# Fitting a minibinder to a DUF370 protein

An exposed beta strand offers backbone groups that need precisely placed hydrogen-bond partners, while a greasy helix face calls for side chains of matching shape. This site on the DUF370 domain-containing protein from a Clostridia bacterium poses both problems at once, with charged residues mixed in. Every structure and outcome below reflects a computer prediction of the interface, and nothing is measured at the bench.

Target sequence: MYLHIGNDESIPLREIIAIIDLDTVASSLPVQELLDIAQRNGKLVSPVGGSKPKSCIITDQKYYLSTISALTLARRVKQWGMDEEVFA

Starting minibinder, 94 residues: QNLPPIIIPIKERFKEQAKKYKKIIDKFEDDSEAFKEYVKERLKELGGDNSGFEKLVDELPDIKQLKAILEESKPRNAFYVMLILQPLLLLPNQ

Here is the predicted structure of the unmutated complex.
């Protein structure tokens, strides 16, 4: 079972730890610092063409940026029967 | 509904990640200073300017509180701690 995140990218559902909503926090310091570290170390997968990402998918090995919203991706995960919890 | 989701954890995977962090922290027993220095040294191995992230590491609570936060039913606090510690898991493939 795979989650499609755009740009012909699919992530095995079992590898997904969390999905971060990038639209709701313009400058979350921990998130921005983490993404910068991941990019510098070749662990960040970005959308093609410089499109503004709406979500970041955290896995065991890499972080994936997607133009698909975190809420939409979470609904797709829930359709596969995976448990989820929404943080405020 | 009125608050957009910030973080959507996959519940079992999130708990597994928290256990990985607790296992690493346990190696330092109660020596919070040694743990924080270990995290900063790992950040230096990742390269680049990490001064902003190192300040976040310095602001972490002590080891006893970190373990309690990771076990807490308040996922918001646990997730922010886990984000700050996430670089420990960005190491090269084993």
């Amino acid at each position: 079972m795979y989650l499609h995140i755009g740009n012909d990218e699919s992530i095995p559902l079992r590898e997904i730890i969390a999905i971060i909503d990038l639209d709701t926090v313009a400058s979350s310091l921990p998130v921005q610092e983490l993404l910068d570290i991941a990019q510098r170390n070749g662990k960040l997968v970005s959308p093609v063409g410089g499109s503004k990402p709406k979500s970041c998918i955290i896995t065991d090995q890499k972080y994936y940026l997607s133009t698909i919203s975190a809420l939409t991706l979470a609904r797709r995960v829930k359709q596969w029967g995976m448990d989820e919890e929404v943080f405020a | 509904q009125n608050l957009p989701p910030i973080i959507i954890p996959i519940k079992e995977r999130f708990k597994e990640q928290a256990k990985k962090y607790k296992k690493i922290i346990d190696k330092f027993e109660d020596d919070s200073e040694a743990f924080k220095e270990y995290v900063k040294e790992r950040l230096k191995e990742l390269g680049g300017d990490n001064s902003g992230f190192e300040k976040l590491v310095d602001e972490l609570p002590d080891i006893k509180q970190l373990k309690a936060i990771l076990e807490e039913s308040k996922p918001r606090n646990a997730f922010y701690v886990m984000l700050i510690l996430q670089p420990l898991l960005l190491l090269p493939n084993q």

The binder's strand, around positions 7 to 10, pairs with the backbone of target I17, I19 and F87, and its helices meet the target's helical face around L34. Each trial alters the reference, meaning the best design so far.

## Trial 1

Q: What does Q to I at position 17, in the binder's first helix, do?

A: Predicted binding stays about level, so the reference stands. Both side chains rest against target I17, and the more hydrophobic one finds no additional partner.

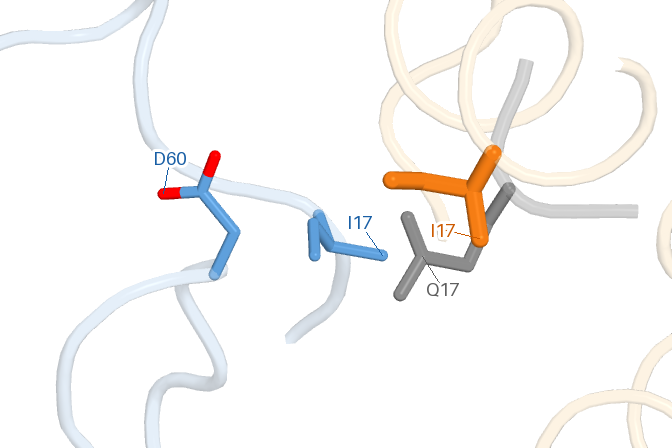
Q to I at position 17 near target I17 and D60, with the old side chain gray, the new one orange and target residues blue. Here and below, any dashes link polar atoms that lie close in one sampled model; the text goes by what most predictions agree on, which may be fewer bonds.

## Trial 2

Q: What about I to F at position 7, F to Y at position 14 and L to M at position 56?

A: The variant is expected to bind much as before and is set aside. In the strand, binder F7 meets target A18 but lacks isoleucine's backbone hydrogen bond to target F87. In the helices, binder Y14 still only grazes target I17, and binder M56 keeps target P30 while losing L29.

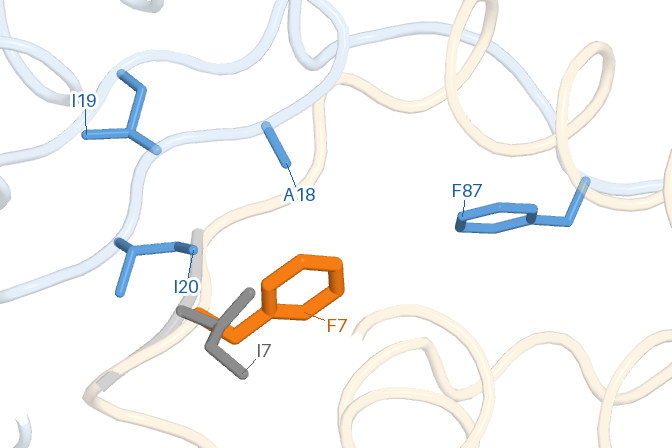
I to F at position 7, with target A18, I19, I20 and F87.

## Trial 3

Q: How does F to W at position 53, in the third helix, fare?

A: No real change in binding is predicted, and phenylalanine stays. Either ring lies against target E33, L34 and I37, so the extra bulk reaches nothing new.

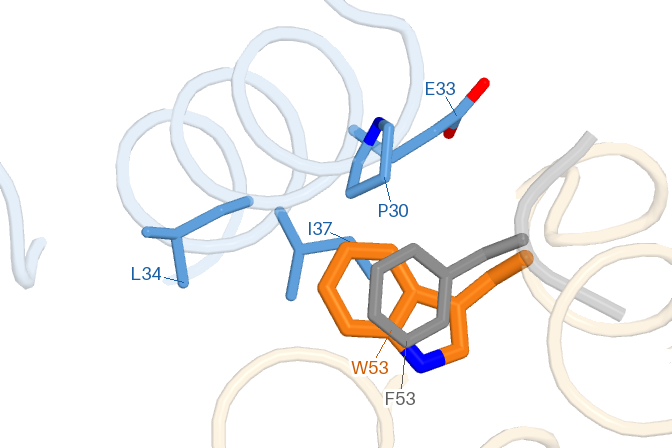
F to W at position 53, with target P30, E33, L34 and I37.

## Trial 4

Q: What follows from G to P at position 47 and I to L at position 84?

A: Expected binding is similar, and neither is kept. Loop position 47 hydrogen-bonds to target R40 through its backbone, which proline also manages. In the fifth helix, position 84 goes from no stable contact to merely brushing target P30.

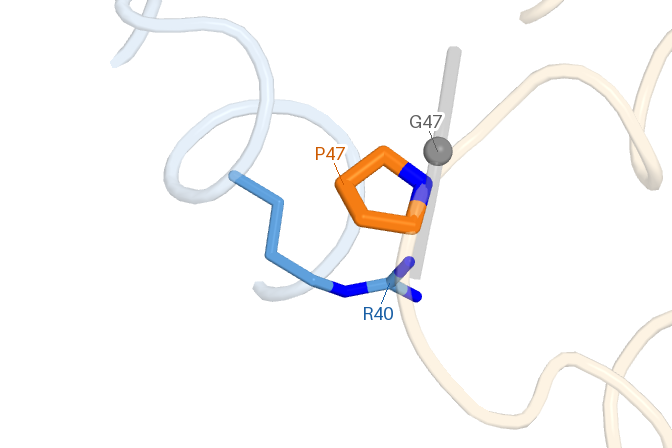
G to P at position 47, with target R40.

## Trial 5

Q: What happens with I to T at position 8, in the strand, and R to E at position 13, in the first helix?

A: This design is expected to be a weaker binder and is dropped. In the reference, binder I8 pairs with the backbone of target I19 and nestles against A70, A74 and E84. Binder R13 hydrogen-bonds to the backbone of target R14 and forms a salt bridge with target D60.

The variant cannot be placed reliably, so its contacts are unknown. Threonine plausibly gives up hydrophobic packing, and glutamate may repel target D60, but the effects cannot be separated.

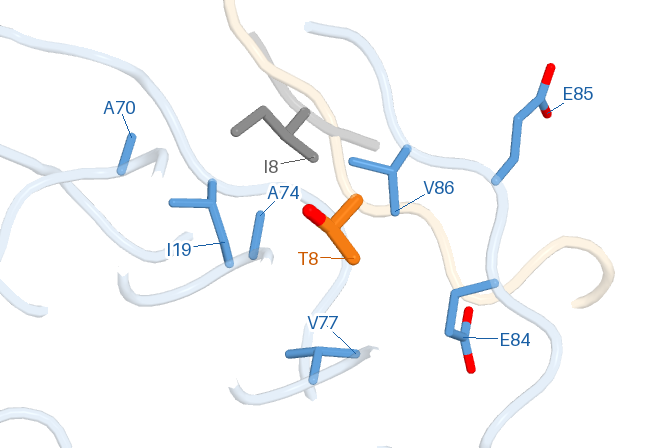
I to T at position 8, with target I19, A70, A74 and E84.

## Trial 6

Q: Does Q to K at position 86, in the fifth helix, matter?

A: Modelled binding hardly moves, and glutamine remains. Lysine trades packing and a hydrogen bond with target Y63 for a hydrogen bond to the backbone of target T59, apparently an even exchange.

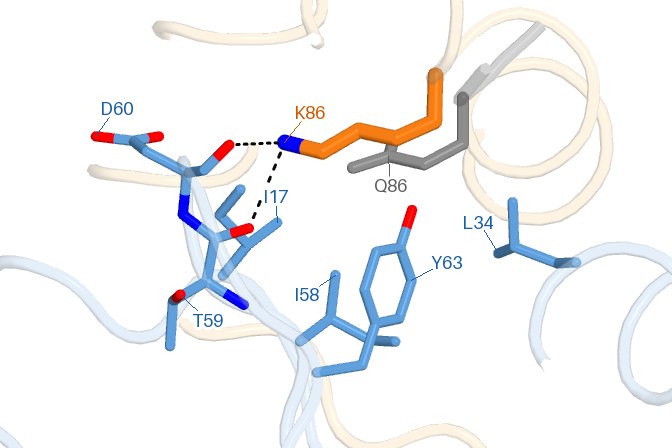
Q to K at position 86, with target L34, T59 and Y63.

## Trial 7

Q: What comes of two loop substitutions, I to L at position 6 and N to T at position 93?

A: The prediction is a comparable binder, leaving the reference in place. Position 6 keeps its backbone hydrogen bond to target D21, and neither residue at position 93 settles against the target.

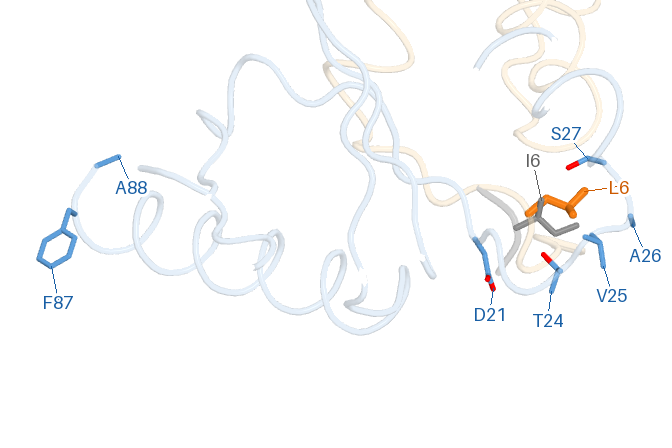
I to L at position 6, with target D21, T24 and V25.

## Trial 8

Q: What does R to S at position 76, in the fifth helix, do?

A: It is expected to bind about equally well and is not adopted. Arginine only skims target F87 and A88 here, so there seems little to lose when serine falls short of them.

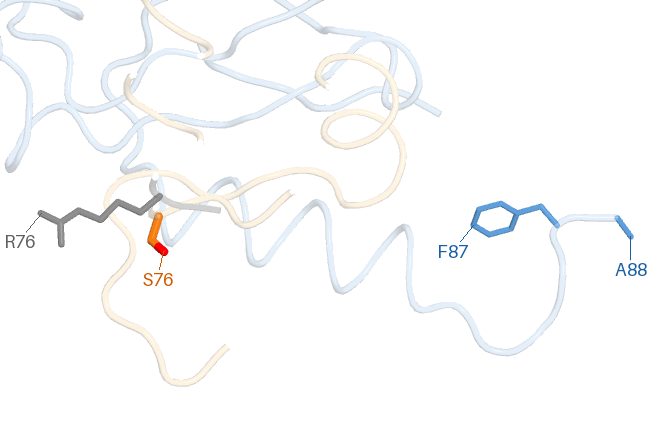
R to S at position 76, with target F87 and A88.

## Trial 9

Q: How do F to L at position 14 and G to E at position 47 fare?

A: Predicted binding is essentially unchanged, so the starting design remains the reference. Binder L14 loses a faint touch on target I17. The backbone of binder E47 bonds to target N41 as well as R40, and binder Q17 gains a hydrogen bond to target D60. Such bonds may barely repay the cost of displacing water.

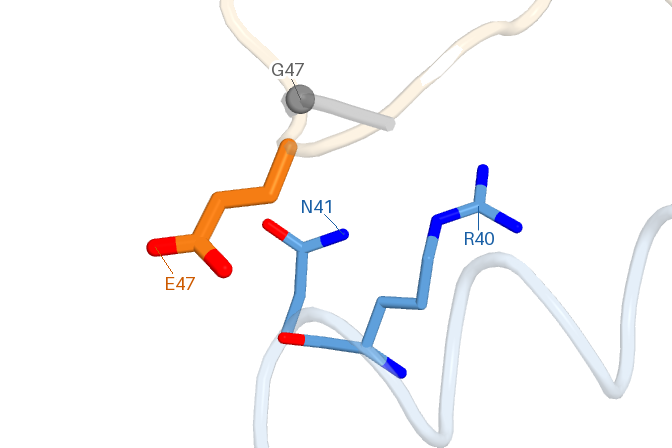
G to E at position 47, with target R40 and N41.

## Trial 10

Q: What about P to G at position 5, in the opening loop, and I to F at position 10, in the strand?

A: The pair is expected to give a stronger binder and becomes the reference. Binder F10 keeps isoleucine's contacts with target I16 and I17, including the backbone hydrogen bond, and extends to target I19 and V77. Position 5 shifts its light contact from target F87 to T24 and V25, while binder I6 gains target T24 and L71.

An aromatic ring filling a hydrophobic hollow is an attractive explanation, though a more flexible loop could also contribute.

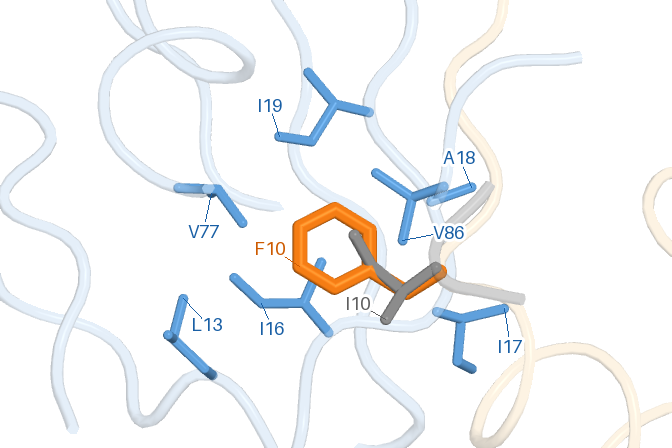
I to F at position 10, with target I16, I17, I19 and V77.

## Trial 11

Q: What does P to V at position 9, in the strand, change?

A: Stronger binding is predicted, and valine is carried forward. Proline has only glancing contacts in the reference and lacks a backbone NH. Valine supplies that group, forms a backbone hydrogen bond with target E85 and leans on target F87. Nearby, binder K11 gains a backbone bond to target D83 and binder I8 packs against target I19. More complete strand pairing is the likely reason.

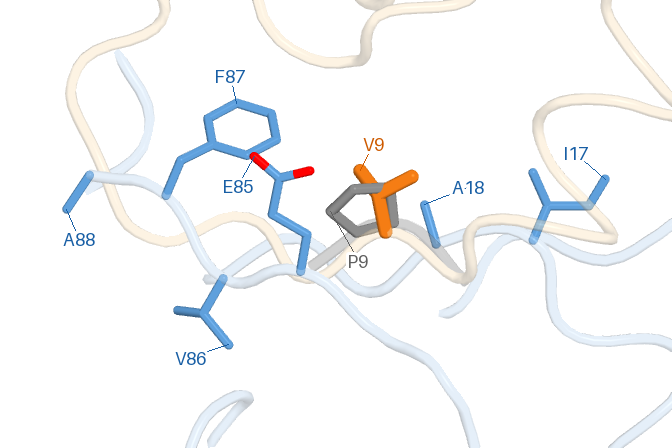
P to V at position 9, with target E85, V86 and F87.

## Trial 12

Q: What follows from V to I at position 57, in the third helix, and K to T at position 74, in a loop?

A: The result is expected to be a weaker binder, so the reference holds. Neither position has a lasting target contact before or after. Binder L43 gains target I37 and binder L83 loses target L29, but these shifts do not clearly explain the decline.

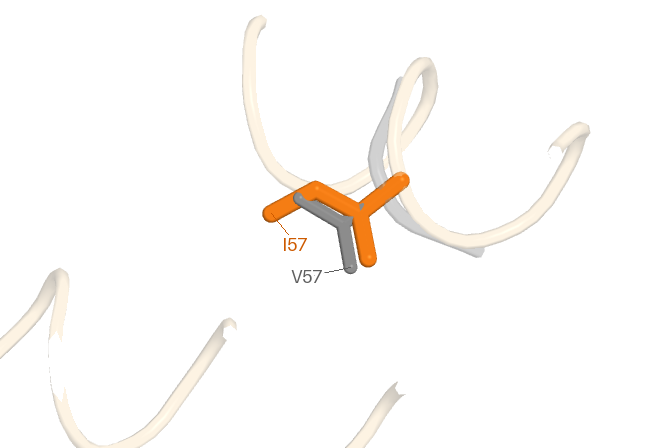
V to I at position 57, with no target residue near enough to draw.

## Trial 13

Q: What happens with Y to F at position 21, K to T at position 74 and P to E at position 75?

A: Together they make a predicted stronger binder, the new reference. Binder F21, in the first helix, and T74 make no regular target contact, and loop position 75 loosens its hold on target F87. Elsewhere, binder L3 reaches target V25 and binder R76 bonds to the backbone of target A88, while other contacts come and go.

The benefit may be indirect. The position 74 substitution also appears in trial 12, so its own effect is unresolved.

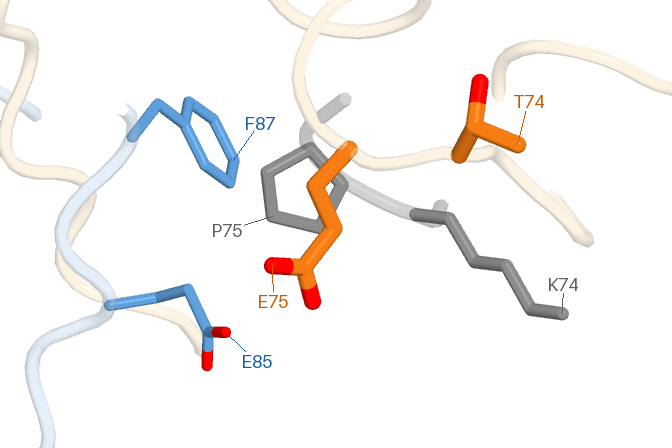
P to E at position 75 and K to T at position 74, with target E85 and F87.

## Trial 14

Q: How do L to E at position 83, in the fifth helix, and L to A at position 90, in the following loop, fare?

A: A much weaker binder is expected, and both are discarded. Binder L83 lightly touches target V31, L34 and I58, whereas glutamate brushes only L34. Binder L90 rests on target K43 and Y63, whereas alanine loses Y63 and just grazes N41 and K43. Backbone pairing also shifts around target D21. A charge beside greasy residues and the loss of leucine's reach could both be costly.

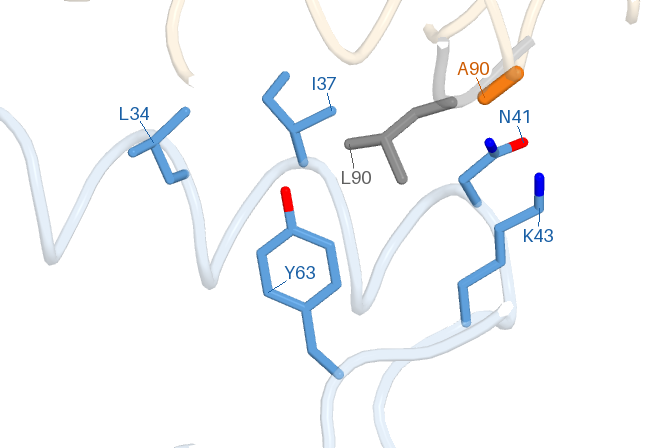
L to A at position 90, with target N41, K43 and Y63.

## Trial 15

Q: What comes of E to K at position 72, in a loop, and M to L at position 82, in the fifth helix?

A: This variant is expected to be a stronger binder and takes over as the reference. Neither new residue holds a target contact, although methionine lies against target I17. Binder Q17 now packs there and hydrogen-bonds to target D60. Leucine may make room for it, or the charge reversal may suit this acidic target, but the contacts leave the cause open.

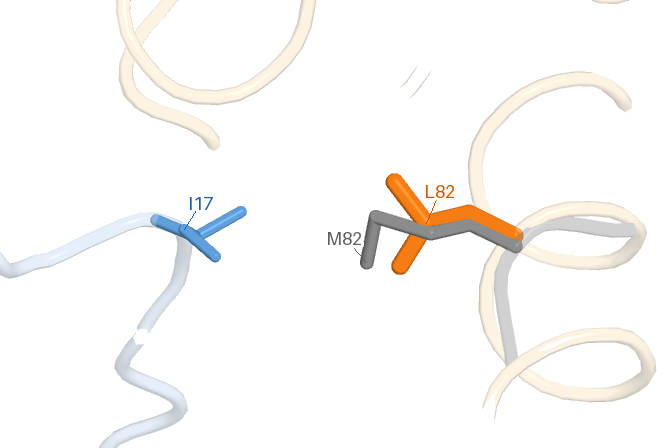
M to L at position 82, with target I17.

## Trial 16

Q: What about F to W at position 10, in the strand, and L to Y at position 46, in the second helix?

A: Predicted binding weakens sharply, and the reference is retained. Binder W10 keeps the backbone bond to target I17 but trades packing there for target A74. Binder Y46 still meets target I37, with packing on N41 replacing a backbone hydrogen bond. Binder K20 also loses its salt bridge to target D60. Either larger ring may strain the fit.

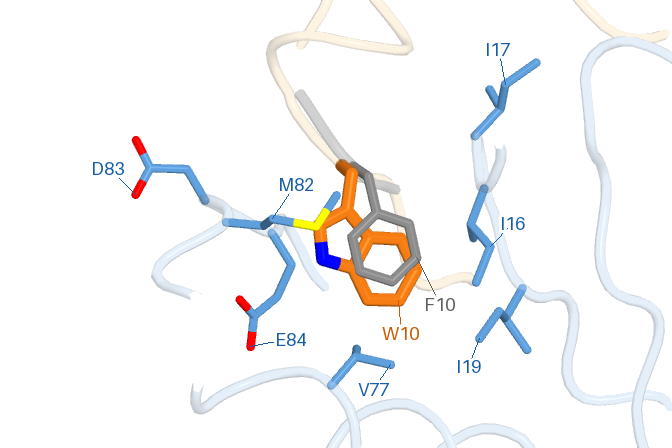
F to W at position 10, with target I16, I17, I19, V77 and M82.

## Trial 17

Q: What do V to Y at position 9 and L to W at position 90 do?

A: The design is expected to be a far weaker binder and is not kept. Binder Y9 retains the backbone bond to target E85 and adds packing there, while binder W90 spreads from target Y63 to I37, A38 and K43. However, binder I8 loses packing with target I19 and V86, and binder K11 loses its backbone bond to target D83. The added bulk may win local contacts by unsettling the strand.

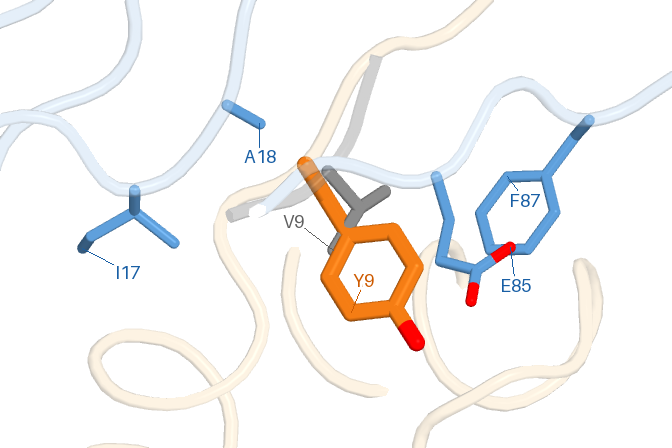
V to Y at position 9, with target I17, A18, E85 and F87.

## What this target wants

The best design comes from trial 15 and is expected to be a far stronger binder than the start, with a confidently modelled interface. Its new residues are G5, V9, F10, F21, K72, T74, E75 and L82.

Final sequence: QNLPGIIIVFKERFKEQAKKFKKIIDKFEDDSEAFKEYVKERLKELGGDNSGFEKLVDELPDIKQLKAILEKSTERNAFYVLLILQPLLLLPNQ

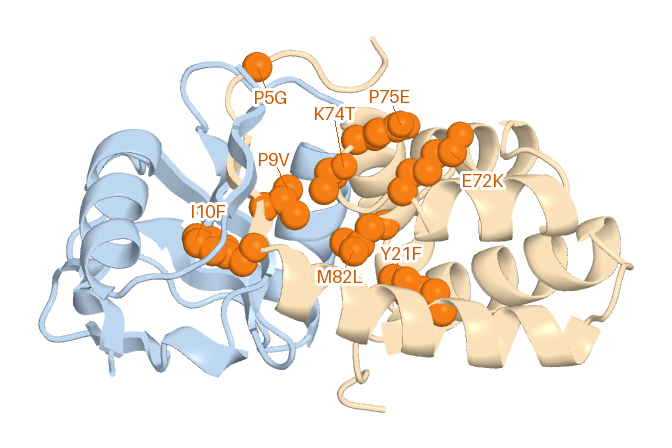
The final complex, with the target pale blue, the binder pale orange and side chains that differ from the start as orange spheres.

The predictions favor a well-paired stretch at binder positions 6 to 11, bonded to target I17, I19 and D21 on one side and D83, E85 and F87 on the other. The clearest preference is a compact residue with a backbone NH at position 9, since valine is the only gain shown in isolation. Combined substitutions suggest hydrophobic isoleucine at position 8 and a ring the size of phenylalanine at position 10.

Around the strand, the favored design covers target L29, P30, L34, I37 and Y63 with hydrophobic binder L46, F53, L56, L83 and L90, while binder F79 covers target A18 and I20. Binder K11 and K20 complement target D83 and D60, and binder R13 bonds to the backbone of target R14.

The predictions argue against proline at position 9 and, with less certainty because the substitutions come in pairs, against threonine at 8, acids at 13 or 83, alanine at 90, and larger rings at 9, 10, 46 or 90. They favor side chains that fill the available space while leaving the strand pairing intact.